The binder covered a largely helical surface of a bAvd-like domain-containing protein from the Patescibacteria group, where a patch of nonpolar side chains lay among charged ones. The design was a 73-residue minibinder that met this surface mainly through its third helix. All structures and binding effects described here were computed, and experiments would be needed to confirm them.

Target sequence: MLTGKENHTHTLPKFDIPILQKLYEFYGLLYQYLKIFPKKDRYSLGQKLESISLDIIESTFEIPRKKGQDKISLLQEASGKLDLLKFLIRLAKDTQALDNKKYVTLEEALQEIGRMLGGWLRATQEKQLPS

Starting binder sequence: EKITIKEARKIIFKADKKLKKLVEKKGGLDEEEAEDRMYQYEGLAEYKFDKLPSGKISLPDFINFYISLIFSQ

This is the structural model for those sequences.
Amino acid sequence: MLTGKENHTHTLPKFDIPILQKLYEFYGLLYQYLKIFPKKDRYSLGQKLESISLDIIESTFEIPRKKGQDKISLLQEASGKLDLLKFLIRLAKDTQALDNKKYVTLEEALQEIGRMLGGWLRATQEKQLPS
Amino acid sequence: EKITIKEARKIIFKADKKLKKLVEKKGGLDEEEAEDRMYQYEGLAEYKFDKLPSGKISLPDFINFYISLIFSQ
């Protein structure tokens, strides 16, 4: 485990993906909240939440390596997965696996992520249009 | 004078050449990486300012906030 040896300015990766930082923070919150999910939900709804989150994270590594319509298609797919993730987080609140405060915290994080993804998609689409 | 966030975004998009070069230089990024970074933070900045009661912001305030997002890591 890396502790105290690196500072944030010296570990900046060459492939800086800002939305990935937000997803990392979201996943950290989700991980902590899943520890207190009712046991019956942890290995069903909880696993699904983790799986979708990791799928979106995987997409953020693939999207920068694509161009044109392929990049747009991946951004659209990630947006669809994010919509599903938002629905499942609401479902977790409605089935009482998350209290309202934790739901709001996760939902607000997903709103930021969604607006970053939406901005990325829109600007990428606009770049492909004739000026 | 205050403008909508949508108007501010258009102004930055039109004048993005100098800002893009700064992002490339400060971040050690190639052009595509810098563009992707700017596009993501444009969306986040819009979100933050959509929450303002007036729905409006001064152009200098928007630019300062957007720049702070880009370089905050």

Each trial was compared with the baseline, the best design up to that point. Mutations were always in the binder, and residues of the target are identified as such.

Trial 1 put glutamine in place of Glu32, valine in place of Glu35 and isoleucine in place of Gln40, all in the third helix. The glutamates had formed salt bridges with target Lys67 and Lys127, respectively. Gln40 had lain against target Pro18, Ile19, Met116 and Trp120 and hydrogen-bonded to the Ile19 backbone. Predicted binding was far weaker, and the variant could not be placed reliably on the target. Removing two charge pairs and a central hydrogen bond together probably cost too much.

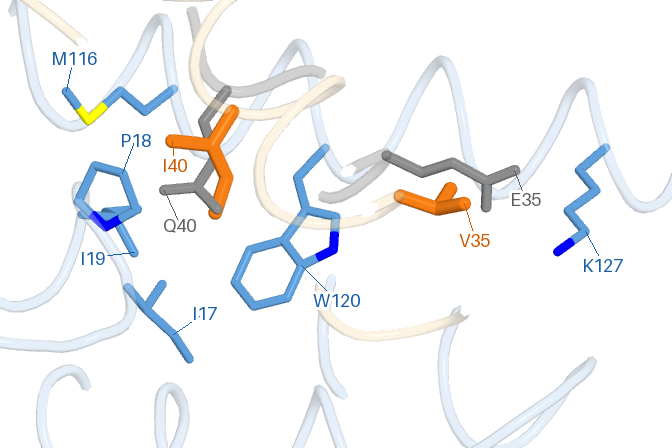
Isoleucine in place of Gln40 and valine in place of Glu35, near target Ile19, Trp120 and Lys127, with old side chains gray, new ones orange and target residues blue. In every panel, a dashed line is a polar contact in that particular model; the text goes by what most predictions agree on, which may be fewer bonds.

Trial 2 combined methionine in place of Arg9 with lysine in place of Glu32. Arg9, in the first helix, had rested against target Arg122 despite their like charges, while Glu32 had paired with target Lys67. The variant was predicted to bind much worse, with no dependable bound structure. Any relief of repulsion at position 9 may have been outweighed by a new positive charge facing the target's lysines.

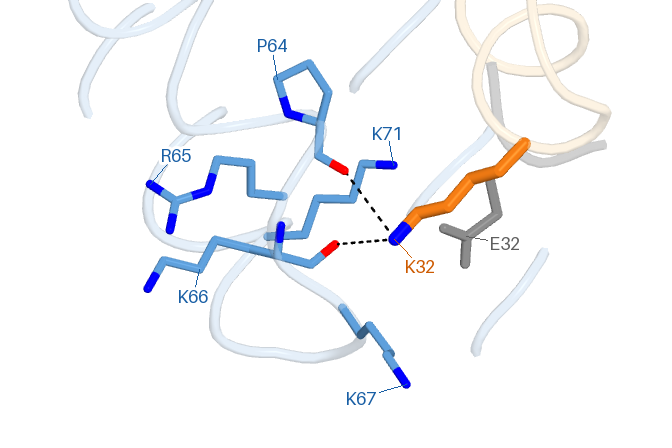
Lysine in place of Glu32, with target Lys66, Lys67 and Lys71.

Trial 3 introduced lysine in place of Glu35, arginine in place of Leu44 and methionine in place of Gln73. Glu35 had paired with target Lys127, Leu44 had contacted target Glu112 and Met116, and the terminal Gln73 had no lasting partner. The set was expected to hurt greatly and left the binder's position uncertain. Repulsion from target Lys127 and a charge introduced beside target Met116 were both plausible causes.

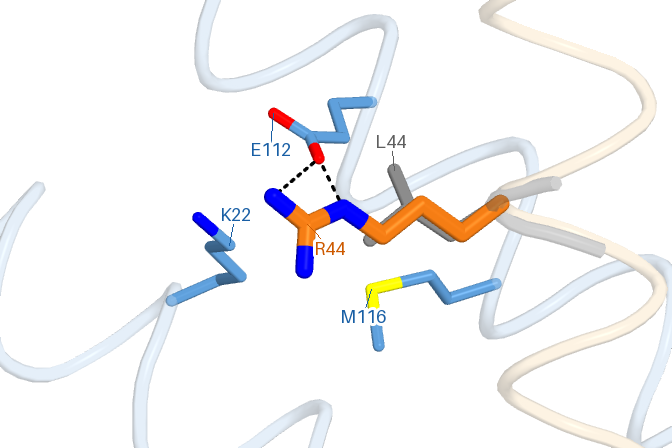
Arginine in place of Leu44, with target Lys22, Glu112 and Met116.

Trial 4 used glutamine in place of Glu32 and isoleucine in place of Gln40 without altering Glu35. The link to target Lys67 and the hydrogen bond to target Ile19 were again at stake. Predicted binding was far weaker. Gln32 traded the salt bridge for contact with target Lys67 and hydrogen bonds to the backbone of target Pro64 and Lys66. Ile40 kept the nonpolar neighbors of Gln40 but could not bond to the backbone. Nearby contacts shifted, with binder Arg37 leaving target Pro18 for the Asp16 backbone and binder Tyr41 losing target Met116. Nonpolar contact alone seemed a poor substitute for the glutamine, although the two mutations were not separated.

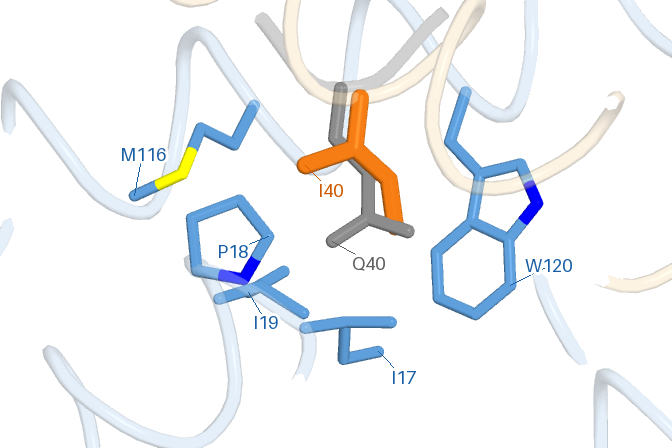
Isoleucine in place of Gln40, with target Pro18, Ile19, Met116 and Trp120.

In trial 5, the mutations were phenylalanine in place of Leu29, lysine in place of Glu32 and tyrosine in place of Gln40. Leu29 sat in a loop without a regular target partner, whereas the other two held target Lys67 and the pocket around target Ile19. This design was predicted to bind far worse, and no trustworthy complex emerged. Tyrosine may have been too bulky for the pocket, and the charge reversal at position 32 could also have been responsible.

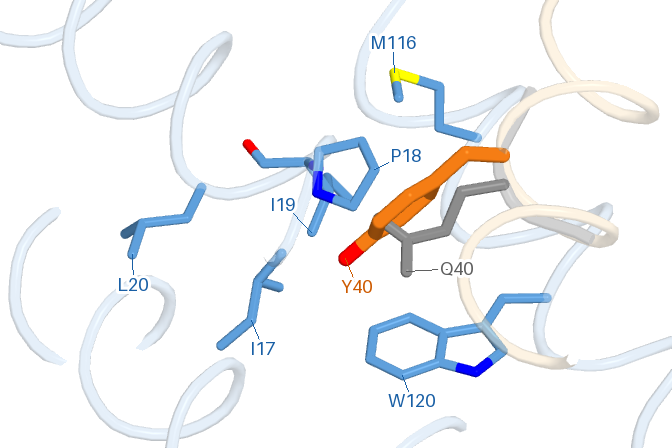
Tyrosine in place of Gln40, overlaid on the earlier design's pose, with target Pro18, Ile19, Met116 and Trp120.

Trial 6 tested phenylalanine in place of Arg9, aspartate in place of Glu35 and lysine in place of Tyr47. Arg9 had touched target Arg122, Glu35 had paired with target Lys127, and Tyr47 had lain across target Gln111, Glu112 and Arg115. Predicted binding weakened sharply, and the binding arrangement was unresolved. Lysine lacks the broad ring of tyrosine and may have been repelled by target Arg115, while the shorter aspartate may have fallen short of target Lys127.

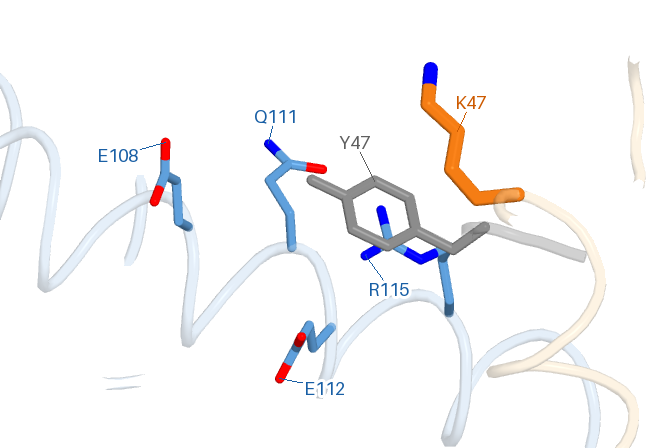
Lysine in place of Tyr47, with target Gln111, Glu112 and Arg115.

Trial 7 paired asparagine in place of Gln40 with lysine in place of Glu46. The former residue had bonded to the backbone of target Ile19, and the latter had formed a salt bridge with target Arg115. The pair was expected to hurt severely and gave no credible placement. Asparagine keeps the amide but is one carbon shorter, so it perhaps could not reach the backbone, and Lys46 would have faced a like charge.

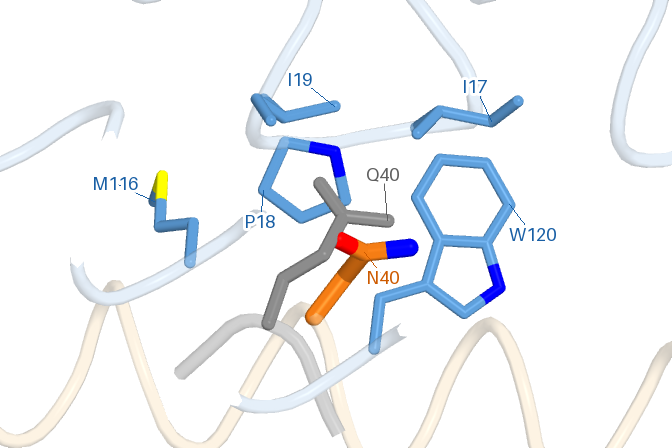
Asparagine in place of Gln40, with target Pro18, Ile19, Met116 and Trp120.

Trial 8 brought lysine in place of Gly27 and phenylalanine in place of Tyr39. Gly27, in the second helix, had no consistent contact with the target, and Tyr39 had rested on target Trp120 and Ala123. The variant was predicted to bind better and became the baseline. Phe39 kept both partners and added target Thr124, while binder Leu29 gained contact with target Asp16 and binder Glu35 settled against target Lys127. Lys27 stayed off the interface. Dropping the hydroxyl may have let the ring sit more snugly, though a contribution from Lys27 was not excluded.

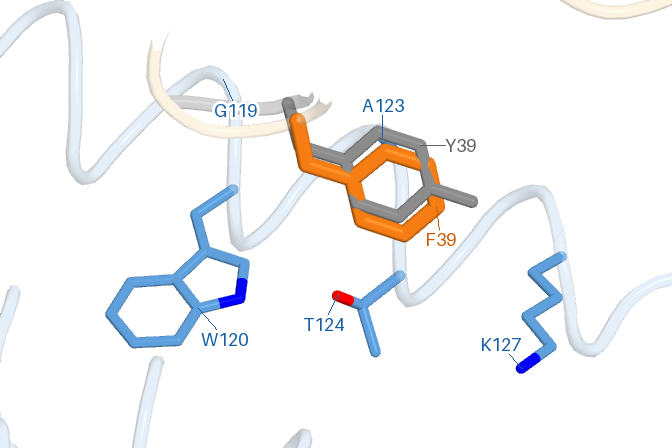
Phenylalanine in place of Tyr39, with target Trp120, Ala123 and Thr124.

Trial 9 placed aspartate in place of Glu35, histidine in place of Glu46 and alanine in place of Asp50. In the baseline these acids had formed salt bridges with target Lys127, Arg122 and Arg115, respectively. Predicted binding was much weaker, and the complex could not be modelled with confidence. Shortening one acid and removing two probably eroded the charge match with this basic stretch of the target.

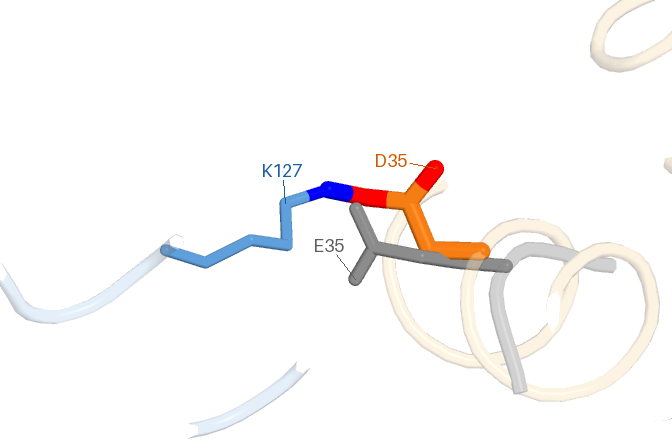
Aspartate in place of Glu35, with target Lys127.

Trial 10 comprised methionine in place of Leu29, methionine in place of Phe39 and proline in place of Gly43. Leu29 had touched target Asp16, Phe39 had covered target Trp120, Ala123 and Thr124, and Gly43 had grazed target Arg115 and Gly119. The design was predicted to bind far worse and found no well-defined position. Proline lacks the backbone NH that a helix needs, so it probably distorted the main binding helix, and loss of the aromatic ring may have added to the damage.

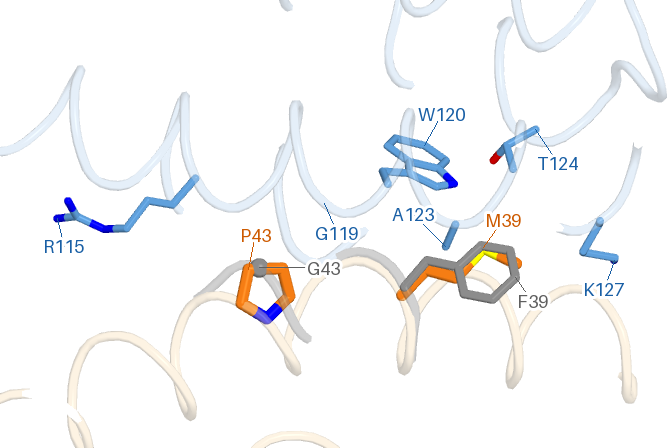
Methionine in place of Phe39 and proline in place of Gly43, with target Arg115, Gly119, Trp120 and Ala123.

Trial 11 introduced glutamate in place of Lys6, aspartate in place of Ala15 and glutamate in place of Asp50. Only Asp50 had engaged the target, through a salt bridge with its Arg115. Predicted binding was stronger, and all three mutations were carried forward. Glu50 kept the salt bridge, Glu6 and Asp15 made no lasting contacts, and binder Glu32 lost some close contact with target Lys67. The contacts did not explain the gain. A more negative binder may have suited the basic surface, or the longer acid may have reached target Arg115 more easily.

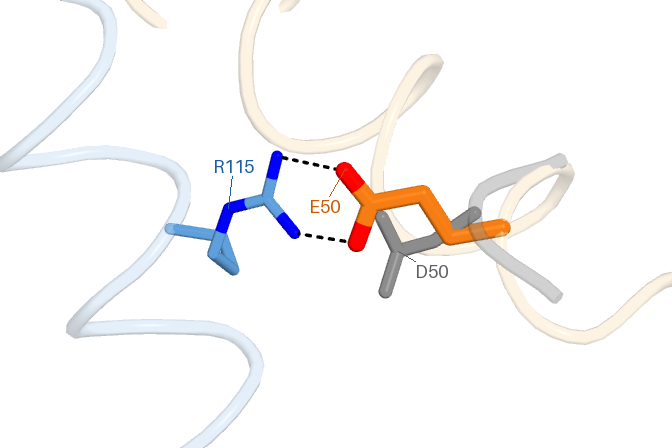
Glutamate in place of Asp50, with target Arg115.

Trial 12 had methionine in place of Glu24, tyrosine in place of Phe39 and lysine in place of Phe71. Phe39 had contacted target Trp120, Ala123 and Thr124, while the others, in the second and fourth helices, had been clear of the target. These mutations were expected to hurt greatly. Tyr39 lost target Thr124, and binder Glu35 no longer lay against target Lys127, undoing two gains from trial 8. That pattern supported phenylalanine at position 39, although Met24 and Lys71, neither touching the target, also made the binder more positive and might have disturbed its fold.

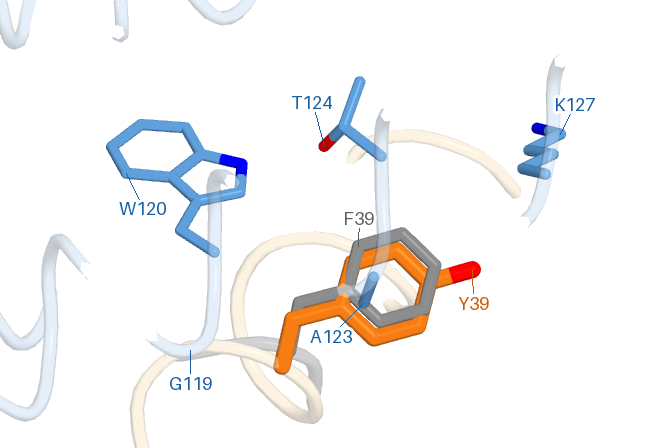
Tyrosine in place of Phe39, with target Trp120, Ala123, Thr124 and Lys127.

Trial 13 combined methionine in place of Glu1, lysine in place of Phe13 and valine in place of Ile57. None of the old residues, located in loops or the first helix, had held a persistent target contact. The variant was predicted to bind better and replaced the baseline. Lys13 brushed target Ala123 and Glu126, and the other two remained apart from the target. A lysine near that glutamate may have been favorable, but so faint a contact explained little.

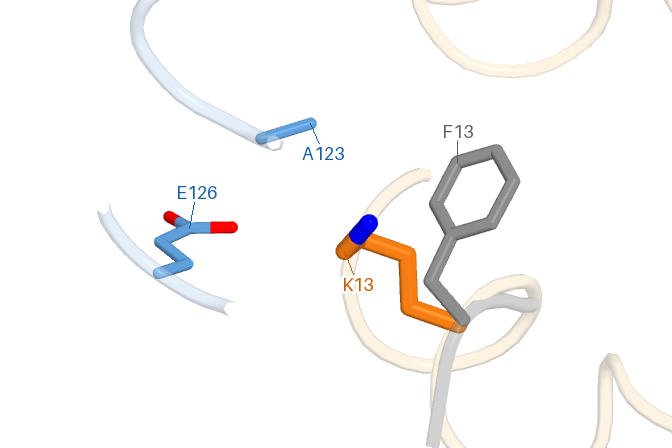
Lysine in place of Phe13, with target Ala123 and Glu126.

Trial 14 tested alanine in place of Ile11 and leucine in place of Met38, in the first and third helices, where neither had engaged the target. Predicted binding was essentially unchanged, and the baseline stayed. The new residues also lay outside the interface, which probably accounted for the tolerance, and binder Arg37 picked up a contact with target Asp16.

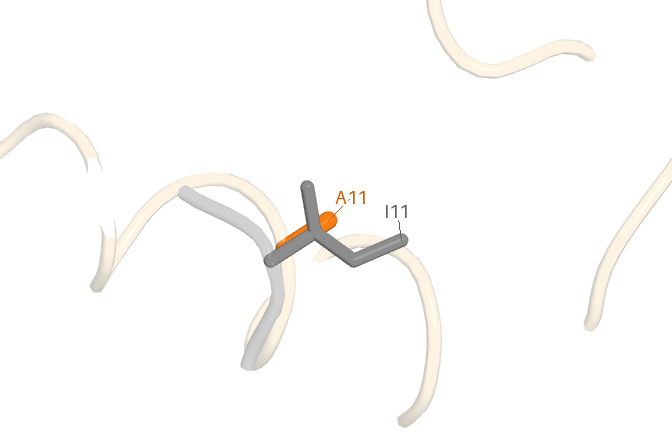
Alanine in place of Ile11, with no target residue near enough to be drawn.

Trial 15 put phenylalanine in place of Arg37, which had leaned on target Pro18, and alanine in place of Leu52, a loop residue away from the interface. The design was predicted to bind worse. Phe37 still met target Pro18, but binder Phe39 lost target Thr124 and binder Glu35 lay less closely against target Lys127. The rigid ring may have shifted the helix, and it also removed a positive charge near target Asp16.

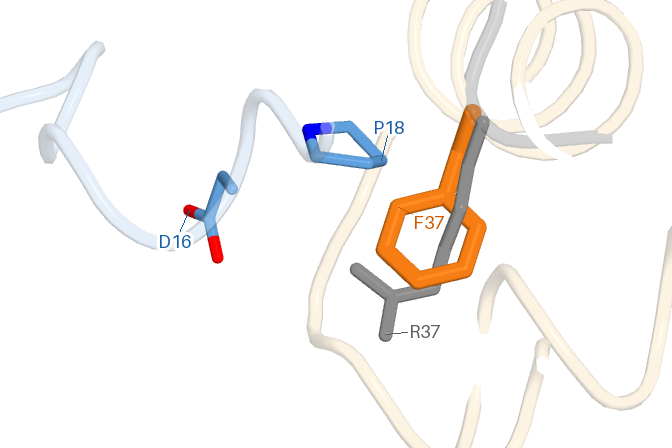
Phenylalanine in place of Arg37, with target Asp16 and Pro18.

Trial 16 joined phenylalanine in place of Arg37 to glutamate in place of Asp61 and alanine in place of Phe65. Arg37 had contacted target Pro18, and the other two, in the fourth helix, had no target partners. Predicted binding was weaker. Phe37 retained target Pro18, and binder Phe39 again lost target Thr124. The same loss with different accompanying mutations pointed to Phe37, though both trials also trimmed a large nonpolar residue that may have supported the fold.

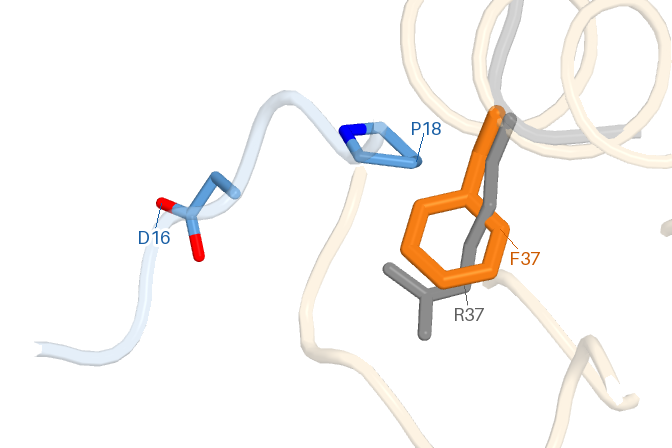
Phenylalanine in place of Arg37 in this variant, with target Asp16 and Pro18.

Trial 17 used glutamine in place of Glu46 and histidine in place of Gln73. Glu46 had formed salt bridges with target Arg115 and Arg122, and Gln73 had skimmed target Lys14. The variant was predicted to bind about as well as the baseline and was not adopted. Gln46 only lightly touched the arginines, and His73 had no regular partner. Target Arg122 also lost binder Glu42 but paired with binder Glu6, so neighboring acids apparently could compensate for one another.

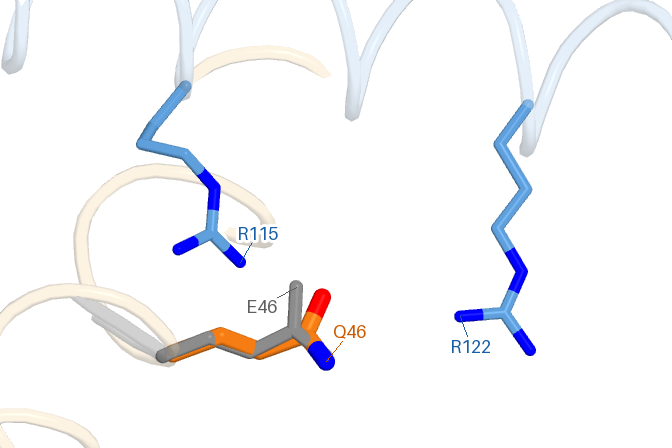
Glutamine in place of Glu46, with target Arg115 and Arg122.

The best design was that of trial 13, which also carried the mutations of trials 8 and 11. It was predicted to bind far better than the starting design, with a confidently modelled interface.

Final binder sequence: MKITIEEARKIIKKDDKKLKKLVEKKKGLDEEEAEDRMFQYEGLAEYKFEKLPSGKVSLPDFINFYISLIFSQ

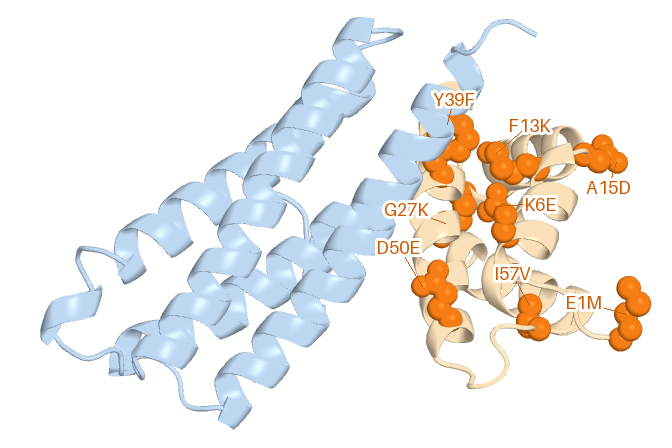
The final complex, with the target pale blue, the binder pale orange and side chains that differ from the start as orange spheres.

Overall, the predictions favored an unbroken third helix laid across target Pro18, Ile19, Met116 and Trp120. At its center they favored binder Gln40, whose amide reached the target backbone, and Phe39, whose ring extended to target Thr124. Binder Tyr41, Leu44 and Tyr47 supplied further nonpolar contact, and arginine was preferred to phenylalanine at position 37. Around this core, acids at binder positions 32, 35, 36 and 50 met target Lys67, Lys127, Lys71 and Arg115, respectively, with glutamate favored at 35 and retained at 50. Binder Glu42 and Glu46 served the target's arginines, although a neutral glutamine was tolerated at 46. The predictions argued against positive charges at binder positions 32, 35, 44, 46 and 47, proline at 43, and shorter, bulkier or nonpolar replacements for Gln40. Because every trial combined mutations, these single-position preferences remained inferences, and positions 36, 41 and 42 were never varied.